The starting design is a nanobody that rests mainly through its CDR3 loop on the strands, helix residues and loops of its target, a Brix domain-containing protein from Candidatus Verstraetearchaeota.

Target sequence: MYVLLTTSLRPNPRIRNFCKDLVSTSLIFYYHTRGKMNILSLFSYASSIKANRVWIVYSRHGNPGMINFFNLDRNEKIGAIFIKGVTLKRELSNVYSKSTKNNSIKLFLEDEKLKGLYELIKLAISSEEIFSSENITRIEISKNKEGLAEIKFIDDKTNLLCGPKVIVKGYIKEDKVEFFN

Starting nanobody: QVQLVESGGGLVQAGGSLRLSCAASGRTFSRIAMGWFRQAPGKEREIVGAISSSGGSTYYADSVRGRVTISRDYAQNTVYLQMNSLKPEDTAVYYCAAGFIAEPSDLPYRVEYQYWGQGTQVTVSS

Computed backbone of the complex, before any changes:
Amino acid sequence: MYVLLTTSLRPNPRIRNFCKDLVSTSLIFYYHTRGKMNILSLFSYASSIKANRVWIVYSRHGNPGMINFFNLDRNEKIGAIFIKGVTLKRELSNVYSKSTKNNSIKLFLEDEKLKGLYELIKLAISSEEIFSSENITRIEISKNKEGLAEIKFIDDKTNLLCGPKVIVKGYIKEDKVEFFN
Amino acid sequence: QVQLVESGGGLVQAGGSLRLSCAASGRTFSRIAMGWFRQAPGKEREIVGAISSSGGSTYYADSVRGRVTISRDYAQNTVYLQMNSLKPEDTAVYYCAAGFIAEPSDLPYRVEYQYWGQGTQVTVSS
Repeated sequence: MYVLLTTSLRPNPRIRNFCKDLVSTSLIFYYHTRGKMNILSLFSYASSIKANRVWIVYSRHGNPGMINFFNLDRNEKIGAIFIKGVTLKRELSNVYSKSTKNNSIKLFLEDEKLKGLYELIKLAISSEEIFSSENITRIEISKNKEGLAEIKFIDDKTNLLCGPKVIVKGYIKEDKVEFFN
Repeated sequence: QVQLVESGGGLVQAGGSLRLSCAASGRTFSRIAMGWFRQAPGKEREIVGAISSSGGSTYYADSVRGRVTISRDYAQNTVYLQMNSLKPEDTAVYYCAAGFIAEPSDLPYRVEYQYWGQGTQVTVSS
């Protein structure tokens, strides 16, 4: 089962590059151009390609500002993250520059105060069999020096970053809304 | 947590008017879009109207267009649904809903709304 990754309507190049970087982290991501699709059309398309999750990336001031996560098995919004900023792969040093062939994701929580965000991301990528194989992408969730959350994508084999760095200033999970300071 | 409390429901004669209110608690009111949905017995919950977080965009279902107005008051953290020319077909439980909806074109879709009130009954007698 795939995660369908797409954008809001009319994305700019930086939003598209962010999505390209996300897709390059794992084979579980499938990118599709949003075009003029509304949410119902988008969900119908996602189902046709066997995706059970949808991620929609929205812009703010020309940068990625928010990602909404949807569960198609339950026809519900899982939640969202609010993005302070991103560092694209081309802006990083010592990065795995190619697309990985990794088909498994393992999440790591490095600060217990971020457990809510960890559980949100786990639900956002969950398929019943996303783990326990070779070719693993690690998603590491930690606090940065400003007290915000940082999400990193790391190729387990090379220990190099293989996706964008994402600084998260808040999130929504079920009934909980949290903004970091 | 966003908590929503509806008020203003009741019994009204056909042709009459009602104003529903939804008080929102929490510190995120200015960041959320608000919607009114309704559910008649044996029917699915349907959108009635919605308003963006900024108040600059609204949506109204075709079945109520021209008869309802949605507005919001940021000082009171409250959203209103003014319903006029009420018909027996408008009889339903009315729910206030809220969500972080980034684009106005997404306002009509129930899946975008994560927070829901308990509902208030509106009954329109003939």

Every structure and outcome here is a computed prediction, not a laboratory measurement. Residues are numbered sequentially along each chain, without an antibody scheme.

In CDR3, F100 lies against target F82, I172 and V177, while V111 meets target F43, F70 and E76. Binder A102 and E103 touch target Y58, and binder D106, Y109 and E112 gather around target I39. Outside this loop, framework Q1 reaches target D175, and CDR1 R31 reaches target F179.

All substitutions are in the binder, and in CDR3 unless noted. Each mutant is made from and compared with the reference, the best design so far.

## Mutant 1

What happens when D106H/E112Q removes two negative charges? Predicted binding is far weaker. In the reference, both residues touch target I39, and E112 forms a salt bridge and a backbone hydrogen bond with target K77. The mutant cannot be placed reliably, so its contacts are unknown and neither substitution can be singled out.

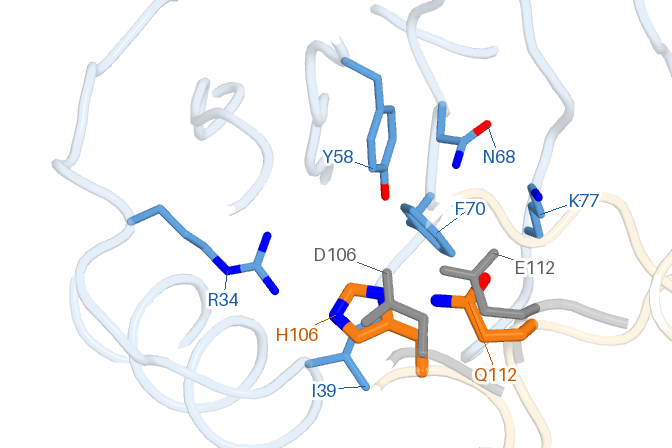
D106H/E112Q near target R34, I39 and K77, with old side chains in gray, new ones in orange and target residues in blue. Throughout, dashed lines are the polar contacts of just the one model drawn; a bond that most other predictions lack is treated as absent in the text.

## Mutant 2

How does the interface take three tryptophans, E103W/D106W/Y115W? This mutant ranks far lower. Binder E103 normally lies against target S8 and Y58, D106 against target I39, and Y115 against target D175. No dependable binding arrangement emerges, possibly because the large rings crowd the loop or the lost acids matter.

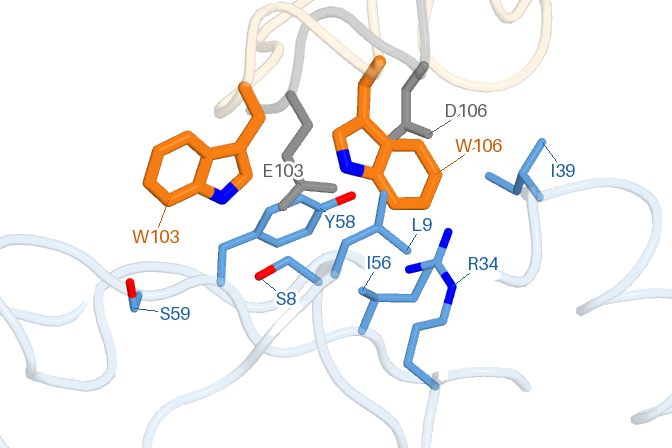
E103W and D106W beside target S8, L9, R34, I39 and Y58.

## Mutant 3

What do the new charges of F100E/S105R do? They make a much poorer predicted binder, with no clear position on the target. S105 only grazes target L9, whereas F100 covers the hydrophobic target residues F82, I172 and V177. Burying a carboxylate there would be costly, a plausible cause, although the arginine may contribute.

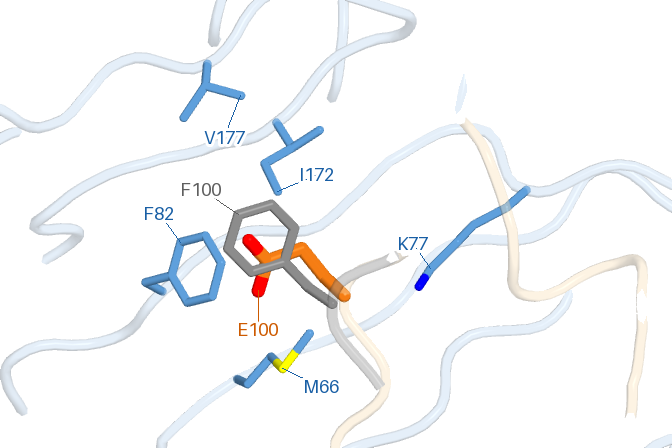
F100E among target M66, K77, F82, I172 and V177.

## Mutant 4

Can Y109L/E112Y trade one tyrosine for another? Predicted binding becomes much weaker. Y109 lies along target N38, I39 and L40 and hydrogen-bonds to N38, while E112 pairs with target K77. Leucine lacks the ring and hydroxyl, and tyrosine may fit poorly at 112, but the modelled complex is too uncertain to show either effect.

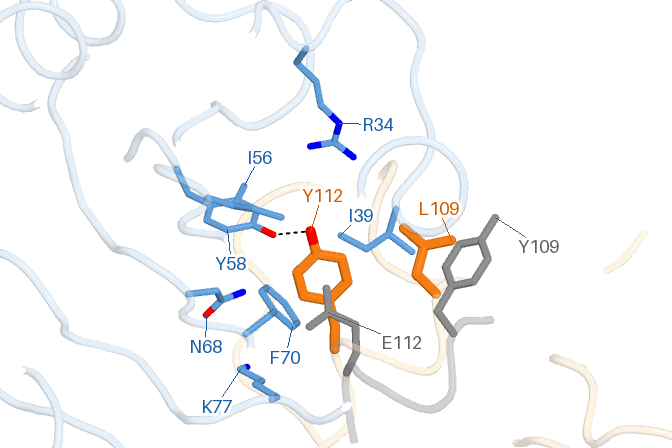
Y109L/E112Y with target I39, Y58, F70 and K77.

## Mutant 5

What follows from two added rings and an acid, A102F/V111Y/Q114D? The design ranks far below the reference. A102 already touches target Y58, V111 fits against target F43, F70 and E76, and Q114 rests on target K77. Enlarging two small contact residues may overfill the interface, though there is no trustworthy mutant structure to confirm it.

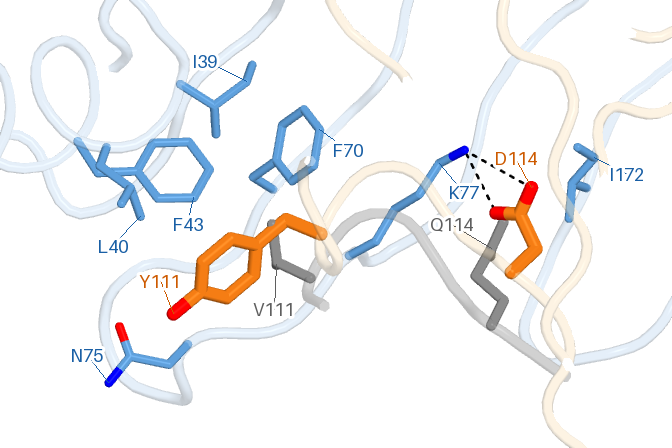
V111Y and Q114D near target F43, F70, K77 and I172.

## Mutant 6

How does F100Y/S105W fare, with its extra hydroxyl and indole? It is a poorer predicted binder. Y100 keeps the contacts with target F82, I172 and V177 and the backbone hydrogen bond to target K77. W105 leans on target L9, which serine only brushes, while binder E103 loses touch with target S8. These modest shifts do not clearly explain the decline.

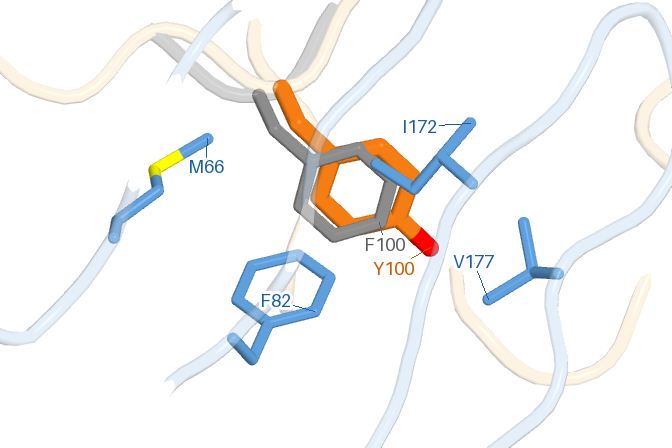
F100Y against target M66, F82, I172 and V177.

## Mutant 7

What if Y109R/E112I adds a positive charge and removes a negative one? Predicted binding is far weaker, and the nanobody's placement becomes doubtful. Both original residues touch target I39. Arginine may be a poor substitute for a ring over target I39 and L40, but its effect cannot be separated from that of isoleucine.

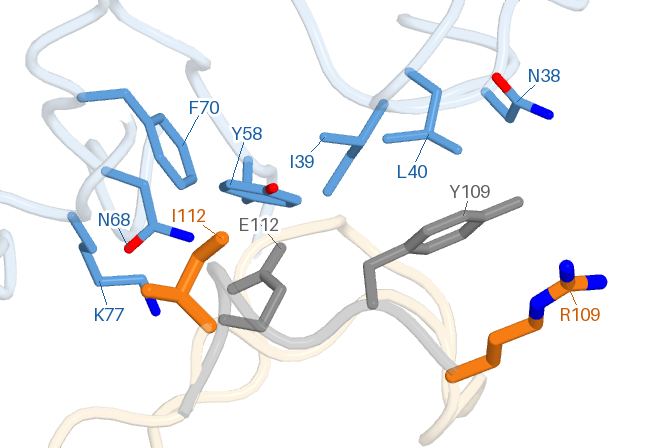
Y109R/E112I laid onto the reference pose, near target N38, I39, L40 and K77.

## Mutant 8

Does the end of CDR3 accept the less polar E112V/Q114Y/Y115W? The result is a much poorer predicted binder. In the reference, E112 and Q114 contact target K77, and Y115 contacts target D175. Valine shortens one side chain while the rings enlarge two others, suggesting a shape mismatch, but no new contacts can be assigned reliably.

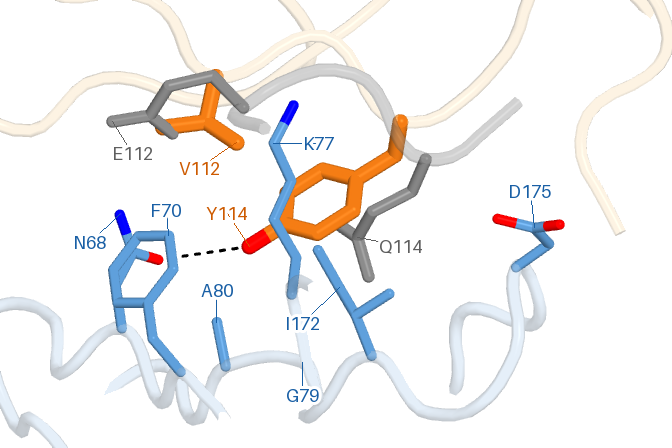
E112V and Q114Y beside target F70, K77, I172 and D175.

## Mutant 9

What comes of F100Y/E103R, which includes a charge reversal? It ranks far lower and has no well-defined binding mode. Y100 preserves the contacts of F100 in mutant 6, so suspicion falls more on arginine replacing the acid beside target S8 and Y58. This remains an inference, since neither substitution appears alone.

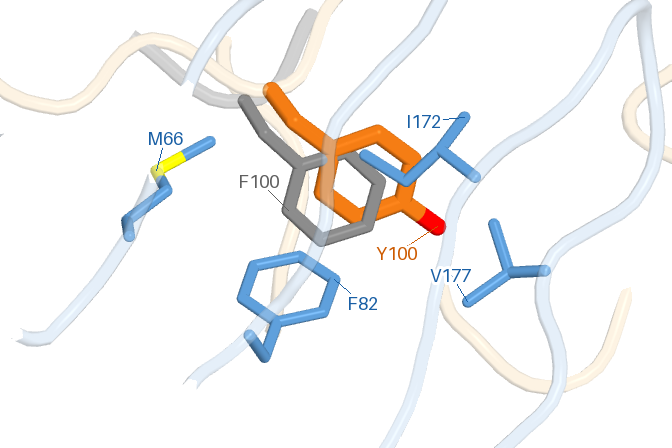
F100Y with target M66, F82, I172 and V177 around it.

## Mutant 10

Can hydrophobic side chains replace two acids in E103V/D106W? Predicted binding is much weaker. The original pair touches target S8, Y58 and I39, and where the replacements settle is unresolved. As in mutant 2, this stretch of the loop may need its charge, its shape or both.

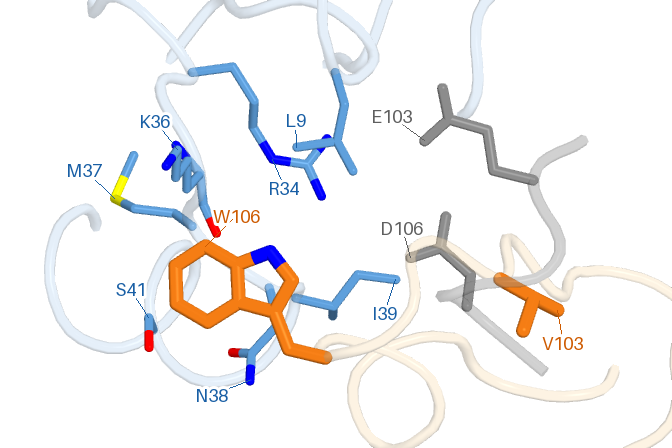
E103V/D106W overlaid on the reference pose, near target L9, R34, N38 and I39.

## Mutant 11

Where does F100Y/E103I/V111I stand? It falls far below the reference, without a credible docked structure. The substitutions at 100 and 111, facing target F82 and F43 respectively, are chemically mild. Losing the glutamate beside target Y58 is the sharpest change and perhaps the most costly.

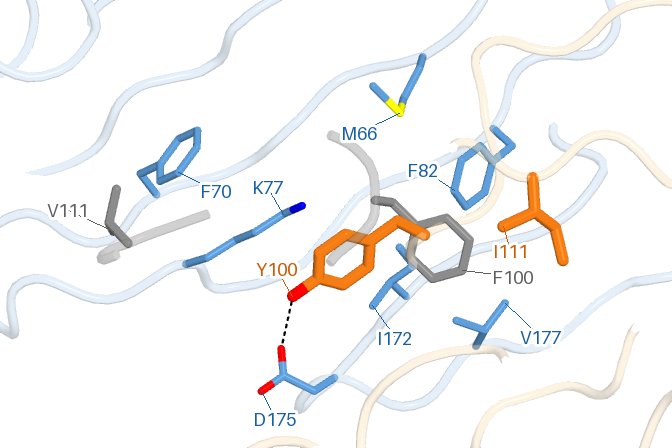
F100Y and V111I among target F70, K77, F82, I172 and V177.

## Mutant 12

What happens with the smaller side chains of Y109I/E112V/Y115N? This is a far poorer predicted binder, so the starting design remains the reference. Gone are the ring over target I39 and L40, the acid beside target K77 and the ring against target D175. Reduced packing could be responsible, but the uncertain structure leaves that open.

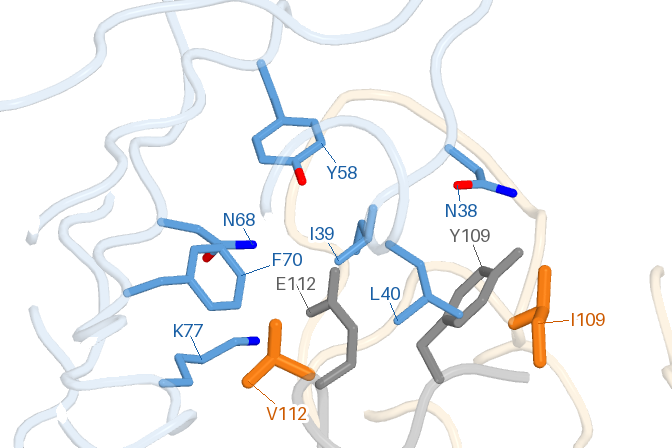
Y109I and E112V placed on the reference pose, near target I39, L40, F70 and K77.

## Mutant 13

How do two nonpolar replacements, E112M/Q114I, compare? Predicted binding is far stronger, and this mutant becomes the reference. M112 gives up glutamate's contacts with target I39 and K77, including the salt bridge, and settles against target F70. Position 114 moves from target K77 to I172. Binder Y115 also gains a hydrogen bond to the backbone of target D175, while F100 loses its backbone bond to target K77.

The salt bridge at 112 is therefore dispensable. Flexible methionine may reach hydrophobic surface that suits glutamine, tyrosine, isoleucine and valine less well, although I114 may share the credit.

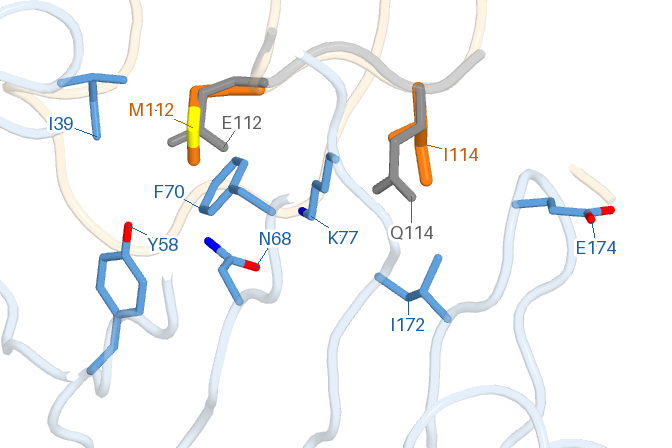
E112M/Q114I beside target I39, F70, K77 and I172.

## Mutant 14

What does E103L/Y109N do to the new reference? It ranks far lower, and its position on the target is unclear. In the reference, E103 touches target S8, L9 and Y58 and hydrogen-bonds to the L9 backbone, which a leucine side chain cannot do. Asparagine probably also covers less of target I39 and L40 than Y109 does.

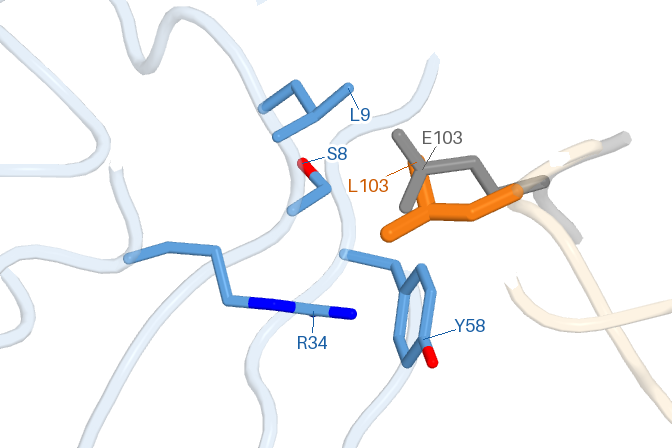
E103L near target S8, L9, R34 and Y58.

## Mutant 15

And how does S105A/D106Y fare? Predicted binding is much weaker, with no reliable complex to inspect. S105 merely skims target L9, but D106 now forms a salt bridge with target R34 and a hydrogen bond to target Y58, besides touching I39. Exchanging that carboxylate for a bulky ring seems the likelier cause.

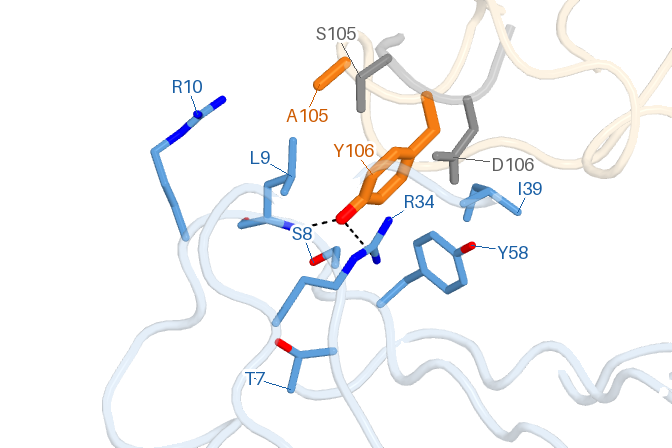
S105A/D106Y with target L9, R34, I39 and Y58.

## Mutant 16

What is the effect of D106E/V111I/I114D, which lengthens two side chains and adds an acid? It gives a better predicted binder, and all three substitutions carry forward. E106 retains the aspartate's interactions and adds packing against target Y58. I111 meets the same target F43, F70 and E76 as valine. D114 exchanges contact with target I172 for a salt bridge to target K77.

Elsewhere, binder Q1 gains a hydrogen bond to the backbone of target V177, while E103 loses its contact with target S8 and its bond to L9. Pairing K77 with an acid again may help, but no substitution is isolated. D114 and I111 also occur in mutants 5 and 11, respectively, so a poor combination need not condemn each member.

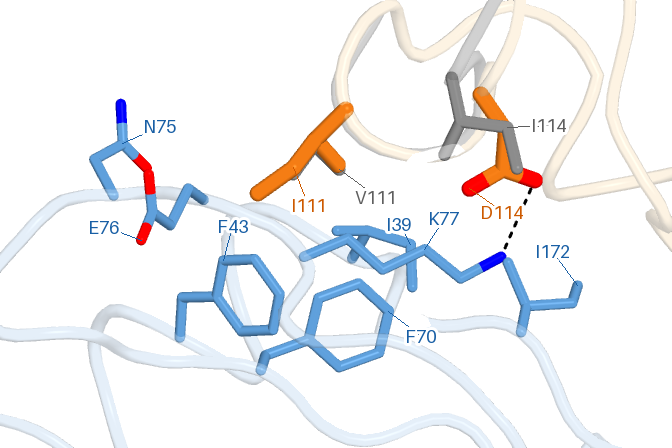
V111I and I114D near target F43, F70, E76, K77 and I172.

## Mutant 17

What happens when R31N/Y115F alters both CDR1 and CDR3? The mutant ranks higher and becomes the reference. R31 touches target F179, whereas N31 makes no lasting target contact. F115 stays against target D175 and also reaches V177. Dropping the hydroxyl may suit that nonpolar neighbor, though either substitution could account for the gain.

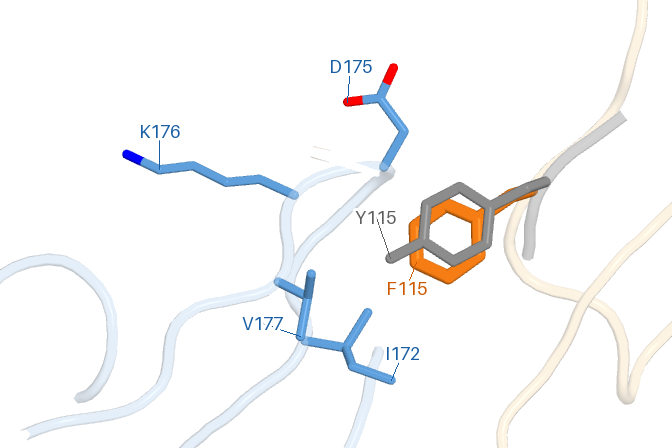
Y115F beside target I172, D175, K176 and V177.

## What the predictions favor

The best design is mutant 17, which carries R31N/D106E/V111I/E112M/Q114D/Y115F relative to the start. It ranks far higher than the starting design, and its interface is modelled with confidence.

Final nanobody: QVQLVESGGGLVQAGGSLRLSCAASGRTFSNIAMGWFRQAPGKEREIVGAISSSGGSTYYADSVRGRVTISRDYAQNTVYLQMNSLKPEDTAVYYCAAGFIAEPSELPYRIMYDFWGQGTQVTVSS

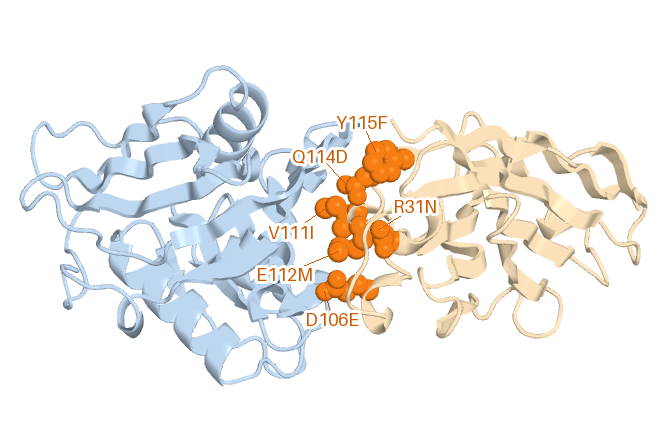
The whole final complex, with the target in pale blue, the binder in pale orange and side chains that differ from the start as orange spheres.

The predictions favor a CDR3 that covers the target's hydrophobic patches with well-fitted side chains. Phenylalanines at binder 100 and 115 share target V177, with F100 also covering F82 and I172. A branched aliphatic residue at 111 meets target F43 and F70, and methionine at 112 spans target I39 and F70. Tyrosine at 109 covers target I39 and L40, while a small alanine at 102 sits against target Y58.

They also favor acids around these patches: at binder 106 for target R34 and Y58, at 114 for target K77, and at 103 beside target L9 and Y58. The binder's arginine at 31 appears unnecessary.

Predicted binding is weaker in every combination that removes the acid at 103 or 106, replaces F100 or Y109, or puts rings at 102 and 111. Because these substitutions always come with others, they are best treated as changes to avoid first, with their individual costs still uncertain.